The target is a MIP18 family-like domain-containing protein from Chloroflexota.

Target sequence: MLNEDMVRAALRNVYDPEIGLNIVDLGLVYNIDVVEEGKRVNIDMTLTTPACPAGPMIIDNAQKEVMTLRDVHPELAETKINLVWTPFWNPSLMSEDAKAELGYF

Starting minibinder: SRLERRKARYLAELRRLRREWRRAGYSEENERRLRRIERFVRGVEDIDDLDMTFSQMAMLAILLFRREMRRRRRRQ

Modelled complex:
Amino acid sequence: MLNEDMVRAALRNVYDPEIGLNIVDLGLVYNIDVVEEGKRVNIDMTLTTPACPAGPMIIDNAQKEVMTLRDVHPELAETKINLVWTPFWNPSLMSEDAKAELGYF
Amino acid sequence: SRLERRKARYLAELRRLRREWRRAGYSEENERRLRRIERFVRGVEDIDDLDMTFSQMAMLAILLFRREMRRRRRRQ
């Protein structure tokens, strides 16, 4: 059955083109809910700034990437991306690998 | 106004960053990032949004600049 870890793994294929790191390692994914026995995925995510010019593309790519899970989980009918701004993103939310790549320590 | 004074302060800081970064090494990507921050500062209408977003954009720009400089030194 489709679960949050599978969704998160798919989201690791989605990159912020300005930074060159995936959105999971950047700490942009705040919440993943898999509901209705895997038929619906709800994702709360943010961007590094409200002024990010790549924002629409990142969200569209996240939507598309999660929906590719239908190849193995045909019950998946819908993915909803909710863009949220609370809390605002900051570099401390990044994974250890991303922090090391950007020199945030 | 208080908003316009704050914008002037941040624009002056961006000018200082640009000078410092050009002395360390030219990067077209960093020039584009600084221009984006400048455009944001000029267009924002709420002082709390200005302060929060400027802080995040500037911090990220600094980190990306430092990464670029490390990458150049490693290749040299």

All structures and effects on binding described here were computed, not measured.

## Variant 1

The binder's second helix received Arg33→Gly and Phe40→Trp. Arg33 had grazed the target's Glu18, while Phe40 had no steady partner. The predicted effect on affinity was strongly detrimental. The binder could not be placed reliably; flexible glycine or bulky tryptophan may have disturbed the helix.

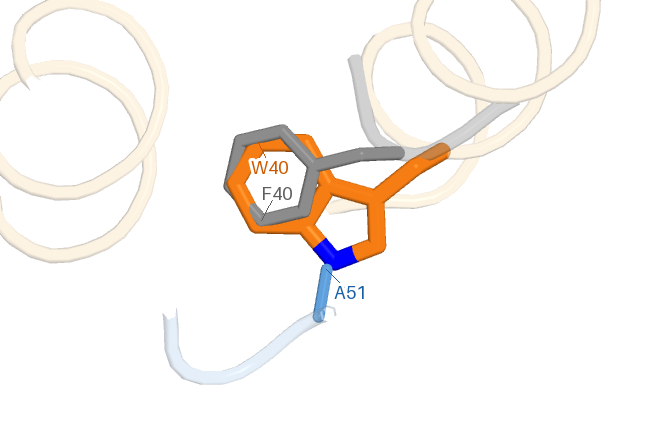
Phe40→Trp near target Ala51, overlaid on the earlier pose, with the old side chain gray, the new orange and target residues blue. Each close-up shows one of several predicted models, with close polar atoms joined by dashes; the text goes by what most predictions agree on, which may be fewer bonds.

## Variant 2

Leu60→Val and Leu63→Phe altered the third helix. Leu60 had rested against the target's Ile19 and Thr48, and Leu63 against its Pro91 and Tyr104. The predicted outcome was a large loss of affinity. No dependable complex emerged. Both replacements were hydrophobic, suggesting that shape mattered at one or both sites.

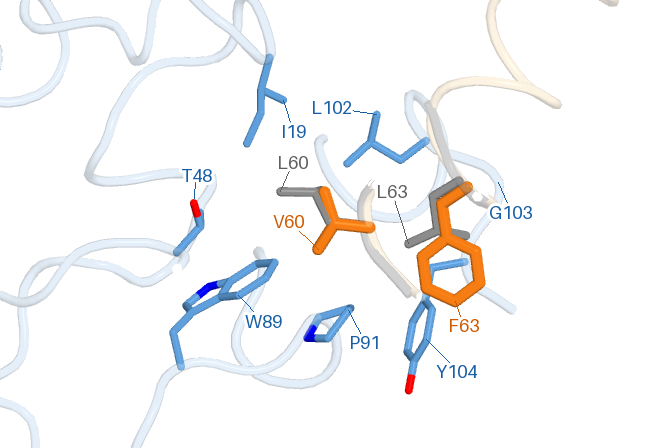
Leu60→Val and Leu63→Phe, overlaid on the earlier pose, near target Ile19, Thr48, Pro91 and Tyr104.

## Variant 3

Phe40→Asn accompanied Arg67→Lys. Arg67 had hydrogen-bonded to the target's Ile19 backbone, formed a salt bridge with Glu101 and touched Leu102. In silico, this looked like a major downgrade, and the binding mode became uncertain. Lysine keeps the charge but lacks arginine's branched hydrogen-bonding tip, although losing Phe40 could also have been responsible.

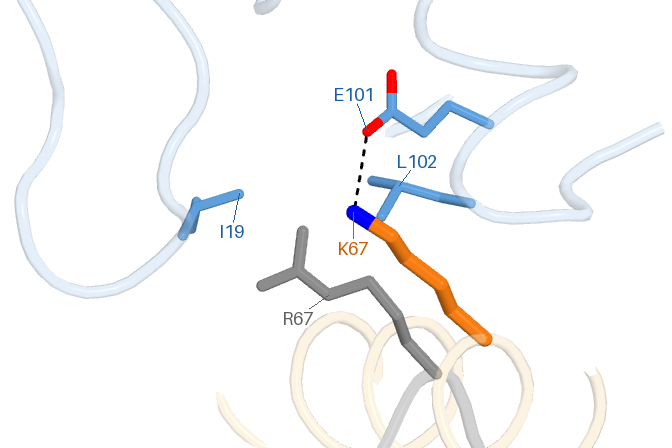
Arg67→Lys beside target Ile19, Glu101 and Leu102.

## Variant 4

Phe40→Gln was paired with Leu60→Ile, at the contact with the target's Ile19 and Thr48. The modelled effect was severely detrimental, leaving no trustworthy pose. Isoleucine branches nearer the backbone and may have fitted poorly. Alternatively, Phe40 may have supported the binder's own fold.

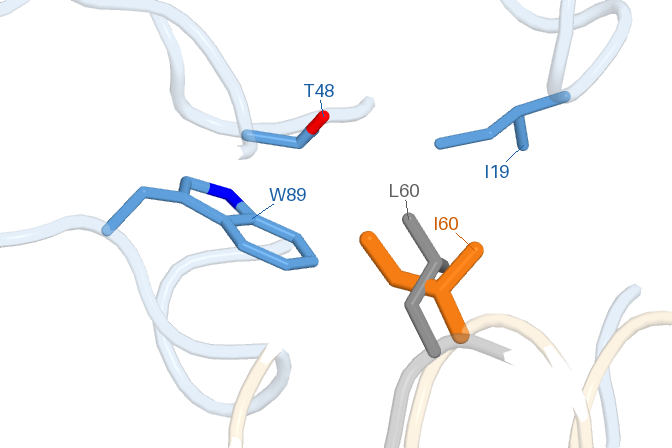
Leu60→Ile beside target Ile19, Thr48 and Trp89.

## Variant 5

The mutations were Thr53→Val and Gln56→Asn. Thr53 had touched the target's Pro50; Gln56 had hydrogen-bonded to its Trp89 backbone and lain against Asn90. The prediction was a gain of affinity, and this became the working design.

Val53 reached the target's Phe88 as well as Pro50, and Asn56 preserved glutamine's contacts, though the binder's Leu63 lost target Pro91. Exchanging a hydroxyl for a methyl plausibly suited the two nonpolar rings, but neither mutation was tested alone.

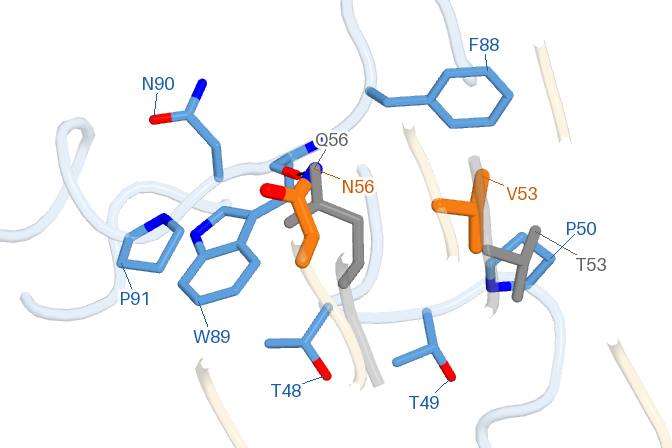
Thr53→Val and Gln56→Asn near target Pro50, Phe88, Trp89 and Asn90.

## Variant 6

Leu63→Met came with Arg70→Asn. Leu63 now lay against the target's Leu102 and Tyr104, and Arg70 hydrogen-bonded to its Glu101 backbone. Computationally, the pair looked like a downgrade. Met63 added target Pro91, but Asn70 was probably too short to keep the bond, and the binder's Val53 slipped off target Pro50.

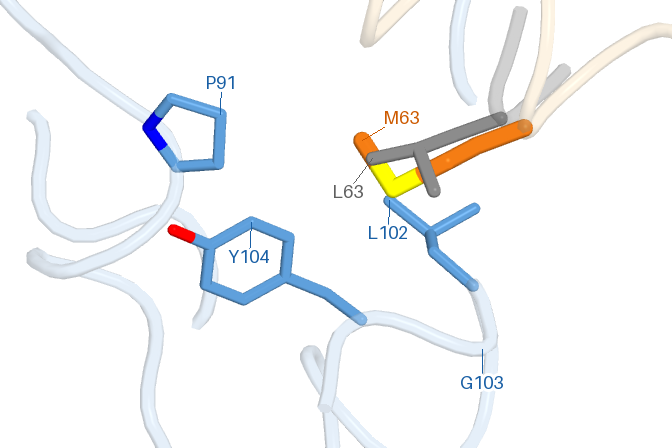
Leu63→Met among target Pro91, Leu102 and Tyr104.

## Variant 7

Met57→Leu and Arg71→Leu replaced a contact with the target's Thr49 and a salt bridge to its Glu101, respectively. The expected effect on affinity was detrimental. Leu57 still met Thr49, but Leu71 had no lasting partner, and Val53 again left target Pro50. The missing charge pair was a likely contributor.

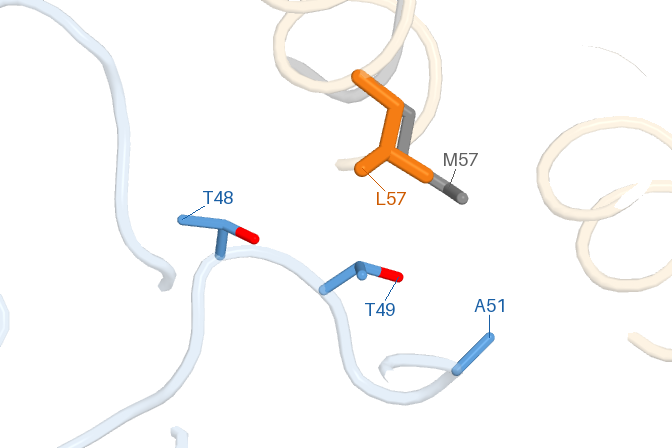
Met57→Leu beside target Thr48, Thr49 and Ala51.

## Variant 8

Leu60→Tyr was combined with Arg70→Leu. Leu60 sat among the target's Ile19, Thr48 and Trp89, while Arg70 bonded to its Glu101 backbone. A large loss of affinity was predicted, with no reliable docking. Tyrosine may have overfilled the site, and leucine's side chain cannot hydrogen-bond.

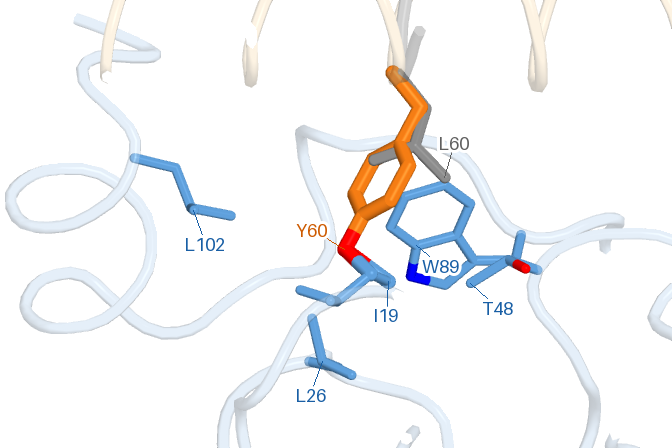
Leu60→Tyr among target Ile19, Thr48 and Trp89.

## Variant 9

Arg33→Trp joined Met52→Lys. In the working design, Arg33 formed a salt bridge and a backbone hydrogen bond with the target's Glu18, and Met52 leaned on its Phe88. The variant looked like a downgrade in silico.

Trp33 met target Ile19 instead, and Lys52 lost Phe88. The binder's Arg36 and Phe40 gained packing against target Glu18 and Pro50, respectively, while Val53 lost Pro50. The new packing apparently did not repay the losses.

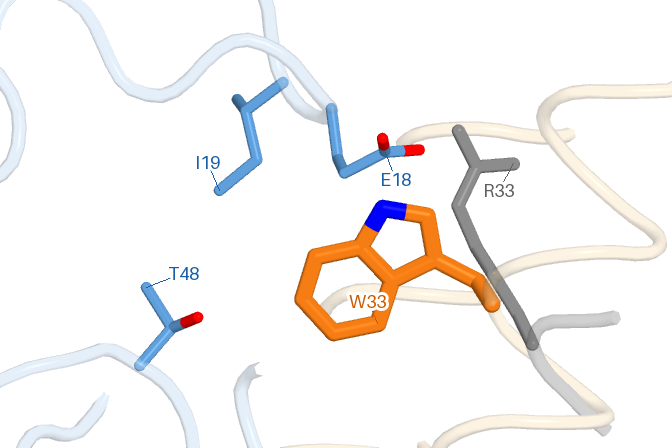
Arg33→Trp near target Glu18, Ile19 and Thr48.

## Variant 10

Asp49→Asn changed a residue lying against the target's Phe88, and Arg70→Leu changed the one bonded to its Glu101 backbone. The computed effect was detrimental. Asn49 only brushed Phe88, and Leu70 made no stable contact; either could explain the decline. Because the complex survived with Leu70, Tyr60 was the likelier source of variant 8's collapse.

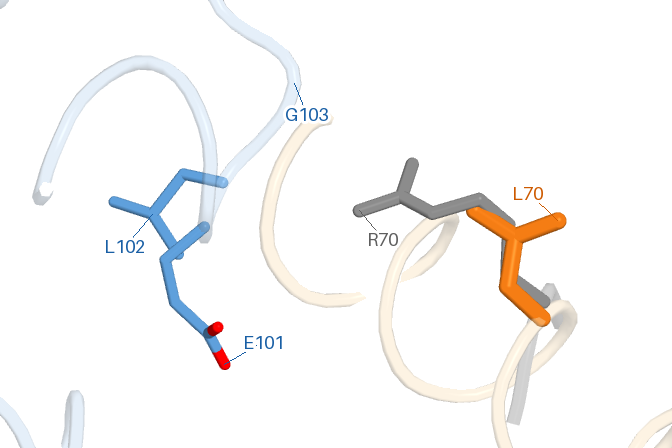
Arg70→Leu near target Glu101, Leu102 and Gly103.

## Variant 11

Arg36→Leu was made with Asn56→Asp. Arg36 had paired with the target's Glu18 and touched Ala51 and Pro53; Asn56 had bonded to its Trp89 backbone and touched Asn90. The predicted outcome was a steep loss of affinity, with the arrangement unresolved. Leucine cannot form a salt bridge, and aspartate lacks the amide's hydrogen-bond donor, so either may have removed an anchor.

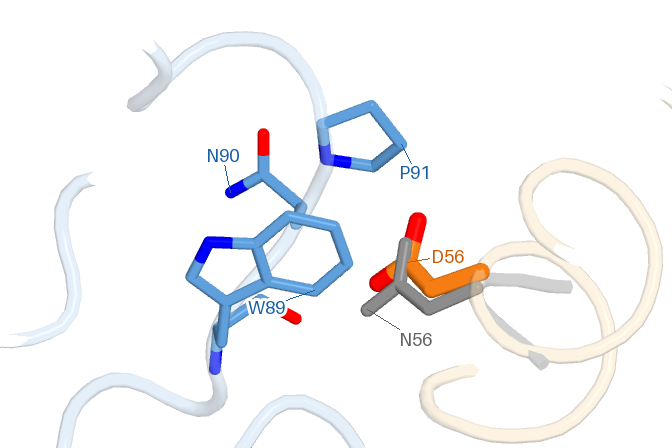
Asn56→Asp beside target Trp89, Asn90 and Pro91.

## Variant 12

Val53→Trp and Leu60→Tyr introduced aromatic rings. Val53 had contacted the target's Pro50 and Phe88, and Leu60 its Ile19, Thr48 and Trp89. In the model, this looked like a severe downgrade. No credible pose remained, consistent with crowding at either position.

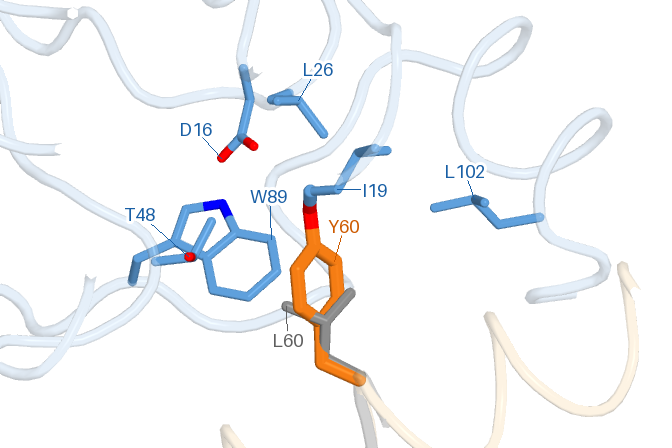
Leu60→Tyr near target Ile19, Thr48, Trp89 and Leu102.

## Variant 13

Arg67→His and Arg71→Tyr replaced both salt-bridge partners of the target's Glu101; Arg67 had also engaged its Ile19 and Leu102. The predicted effect was strongly detrimental, and the binder's placement was uncertain. Neither tyrosine nor the mostly neutral histidine was likely to match arginine's attraction to glutamate.

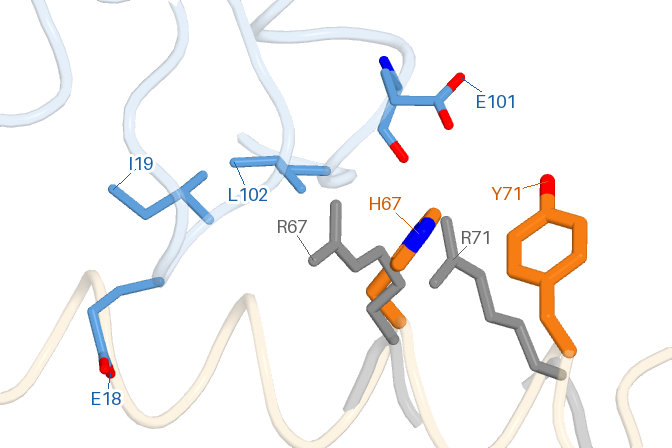
Arg67→His and Arg71→Tyr near target Ile19, Glu101 and Leu102.

## Variant 14

Met59→Leu accompanied Arg67→Leu. Met59 had covered the target's Pro91 and Tyr104, while Arg67 linked its Ile19, Glu101 and Leu102. The calculation indicated a large loss of affinity. Leu59 retained both contacts, whereas Leu67 merely skimmed Glu101 and Leu102. This pointed toward arginine's lost polar bonds as the main cost.

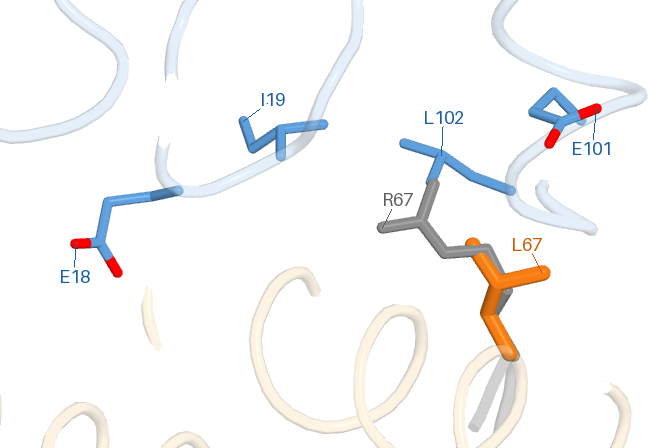
Arg67→Leu near target Ile19, Glu101 and Leu102.

## Variant 15

Tyr26→Ala altered a binder loop residue with no steady target contact, and Met52→Thr altered a neighbor of the target's Phe88. In silico, this looked like a major upgrade, and it became the working design. Thr52 still touched Phe88, and Ala26 stayed clear of the target. The contacts did not explain the gain, and neither mutation could be credited separately.

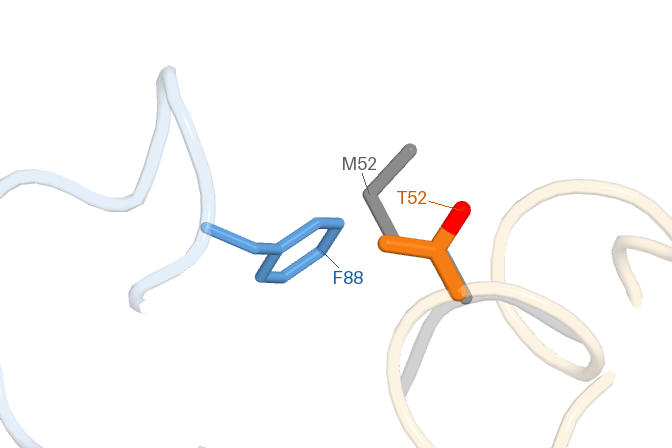
Met52→Thr beside target Phe88.

## Variant 16

Met59→Glu and Ile62→Glu added negative charges. Met59 had rested on the target's Pro91 and Tyr104; Ile62 had no regular partner. The expected effect on affinity was detrimental.

Glu59 kept Pro91 and hydrogen-bonded to Tyr104, Glu62 remained unengaged, and the binder's Arg70 lost its bond to target Glu101. That loss, or placing charge on a largely nonpolar patch, may have outweighed the new bond.

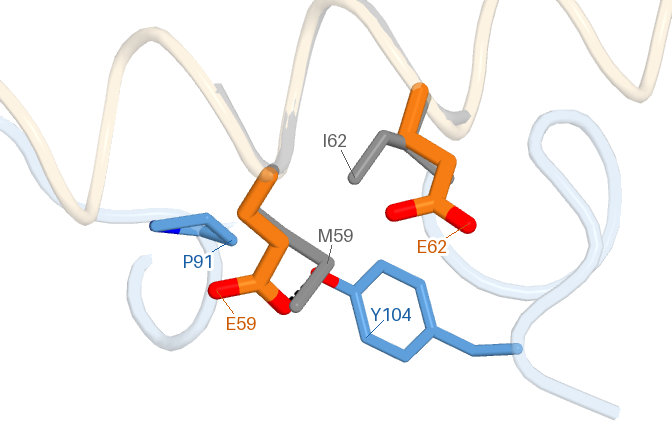
Met59→Glu and Ile62→Glu near target Pro91 and Tyr104.

## What the predictions favor

Variant 15 was the best overall, carrying Tyr26→Ala, Met52→Thr, Thr53→Val and Gln56→Asn. Its interface was modelled with confidence, and it was predicted to bind far better than the starting design.

Final sequence: SRLERRKARYLAELRRLRREWRRAGASEENERRLRRIERFVRGVEDIDDLDTVFSNMAMLAILLFRREMRRRRRRQ

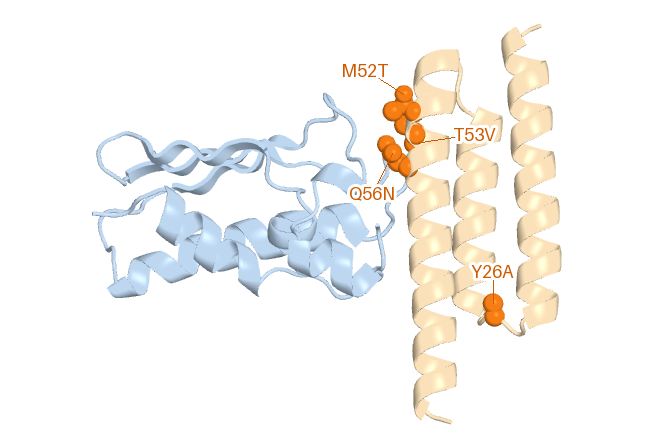
The final complex, with the target pale blue, the binder pale orange and side chains that differ from the start as orange spheres.

The predictions favored a largely nonpolar face on the binder's third helix. Leu60 sat against target Ile19, Thr48 and Trp89, supported by Leu64 at Ile19 and Met57 at Thr49. The binder's Met59 and Leu63 covered target Pro91, Leu102 and Tyr104. Compact Thr52 and Val53, together with Asp49, met target Phe88, while a neutral amide at binder position 56 bonded to the target's Trp89 backbone.

Around this face, the predictions favored arginines: Arg33 and Arg36 for the target's Glu18, and Arg67, Arg70 and Arg71 for its Glu101, with Arg67 also bonding to the target's Ile19 backbone.

Every variant that replaced Leu60, Arg67 or Phe40 fared far worse in the predictions, even with conservative substitutions. Removing the other arginines, or introducing charge at binder positions 52, 56 or 59, also accompanied predicted losses. Such changes are the ones to avoid, bearing in mind that mutations always came in pairs and individual contributions remain inferences.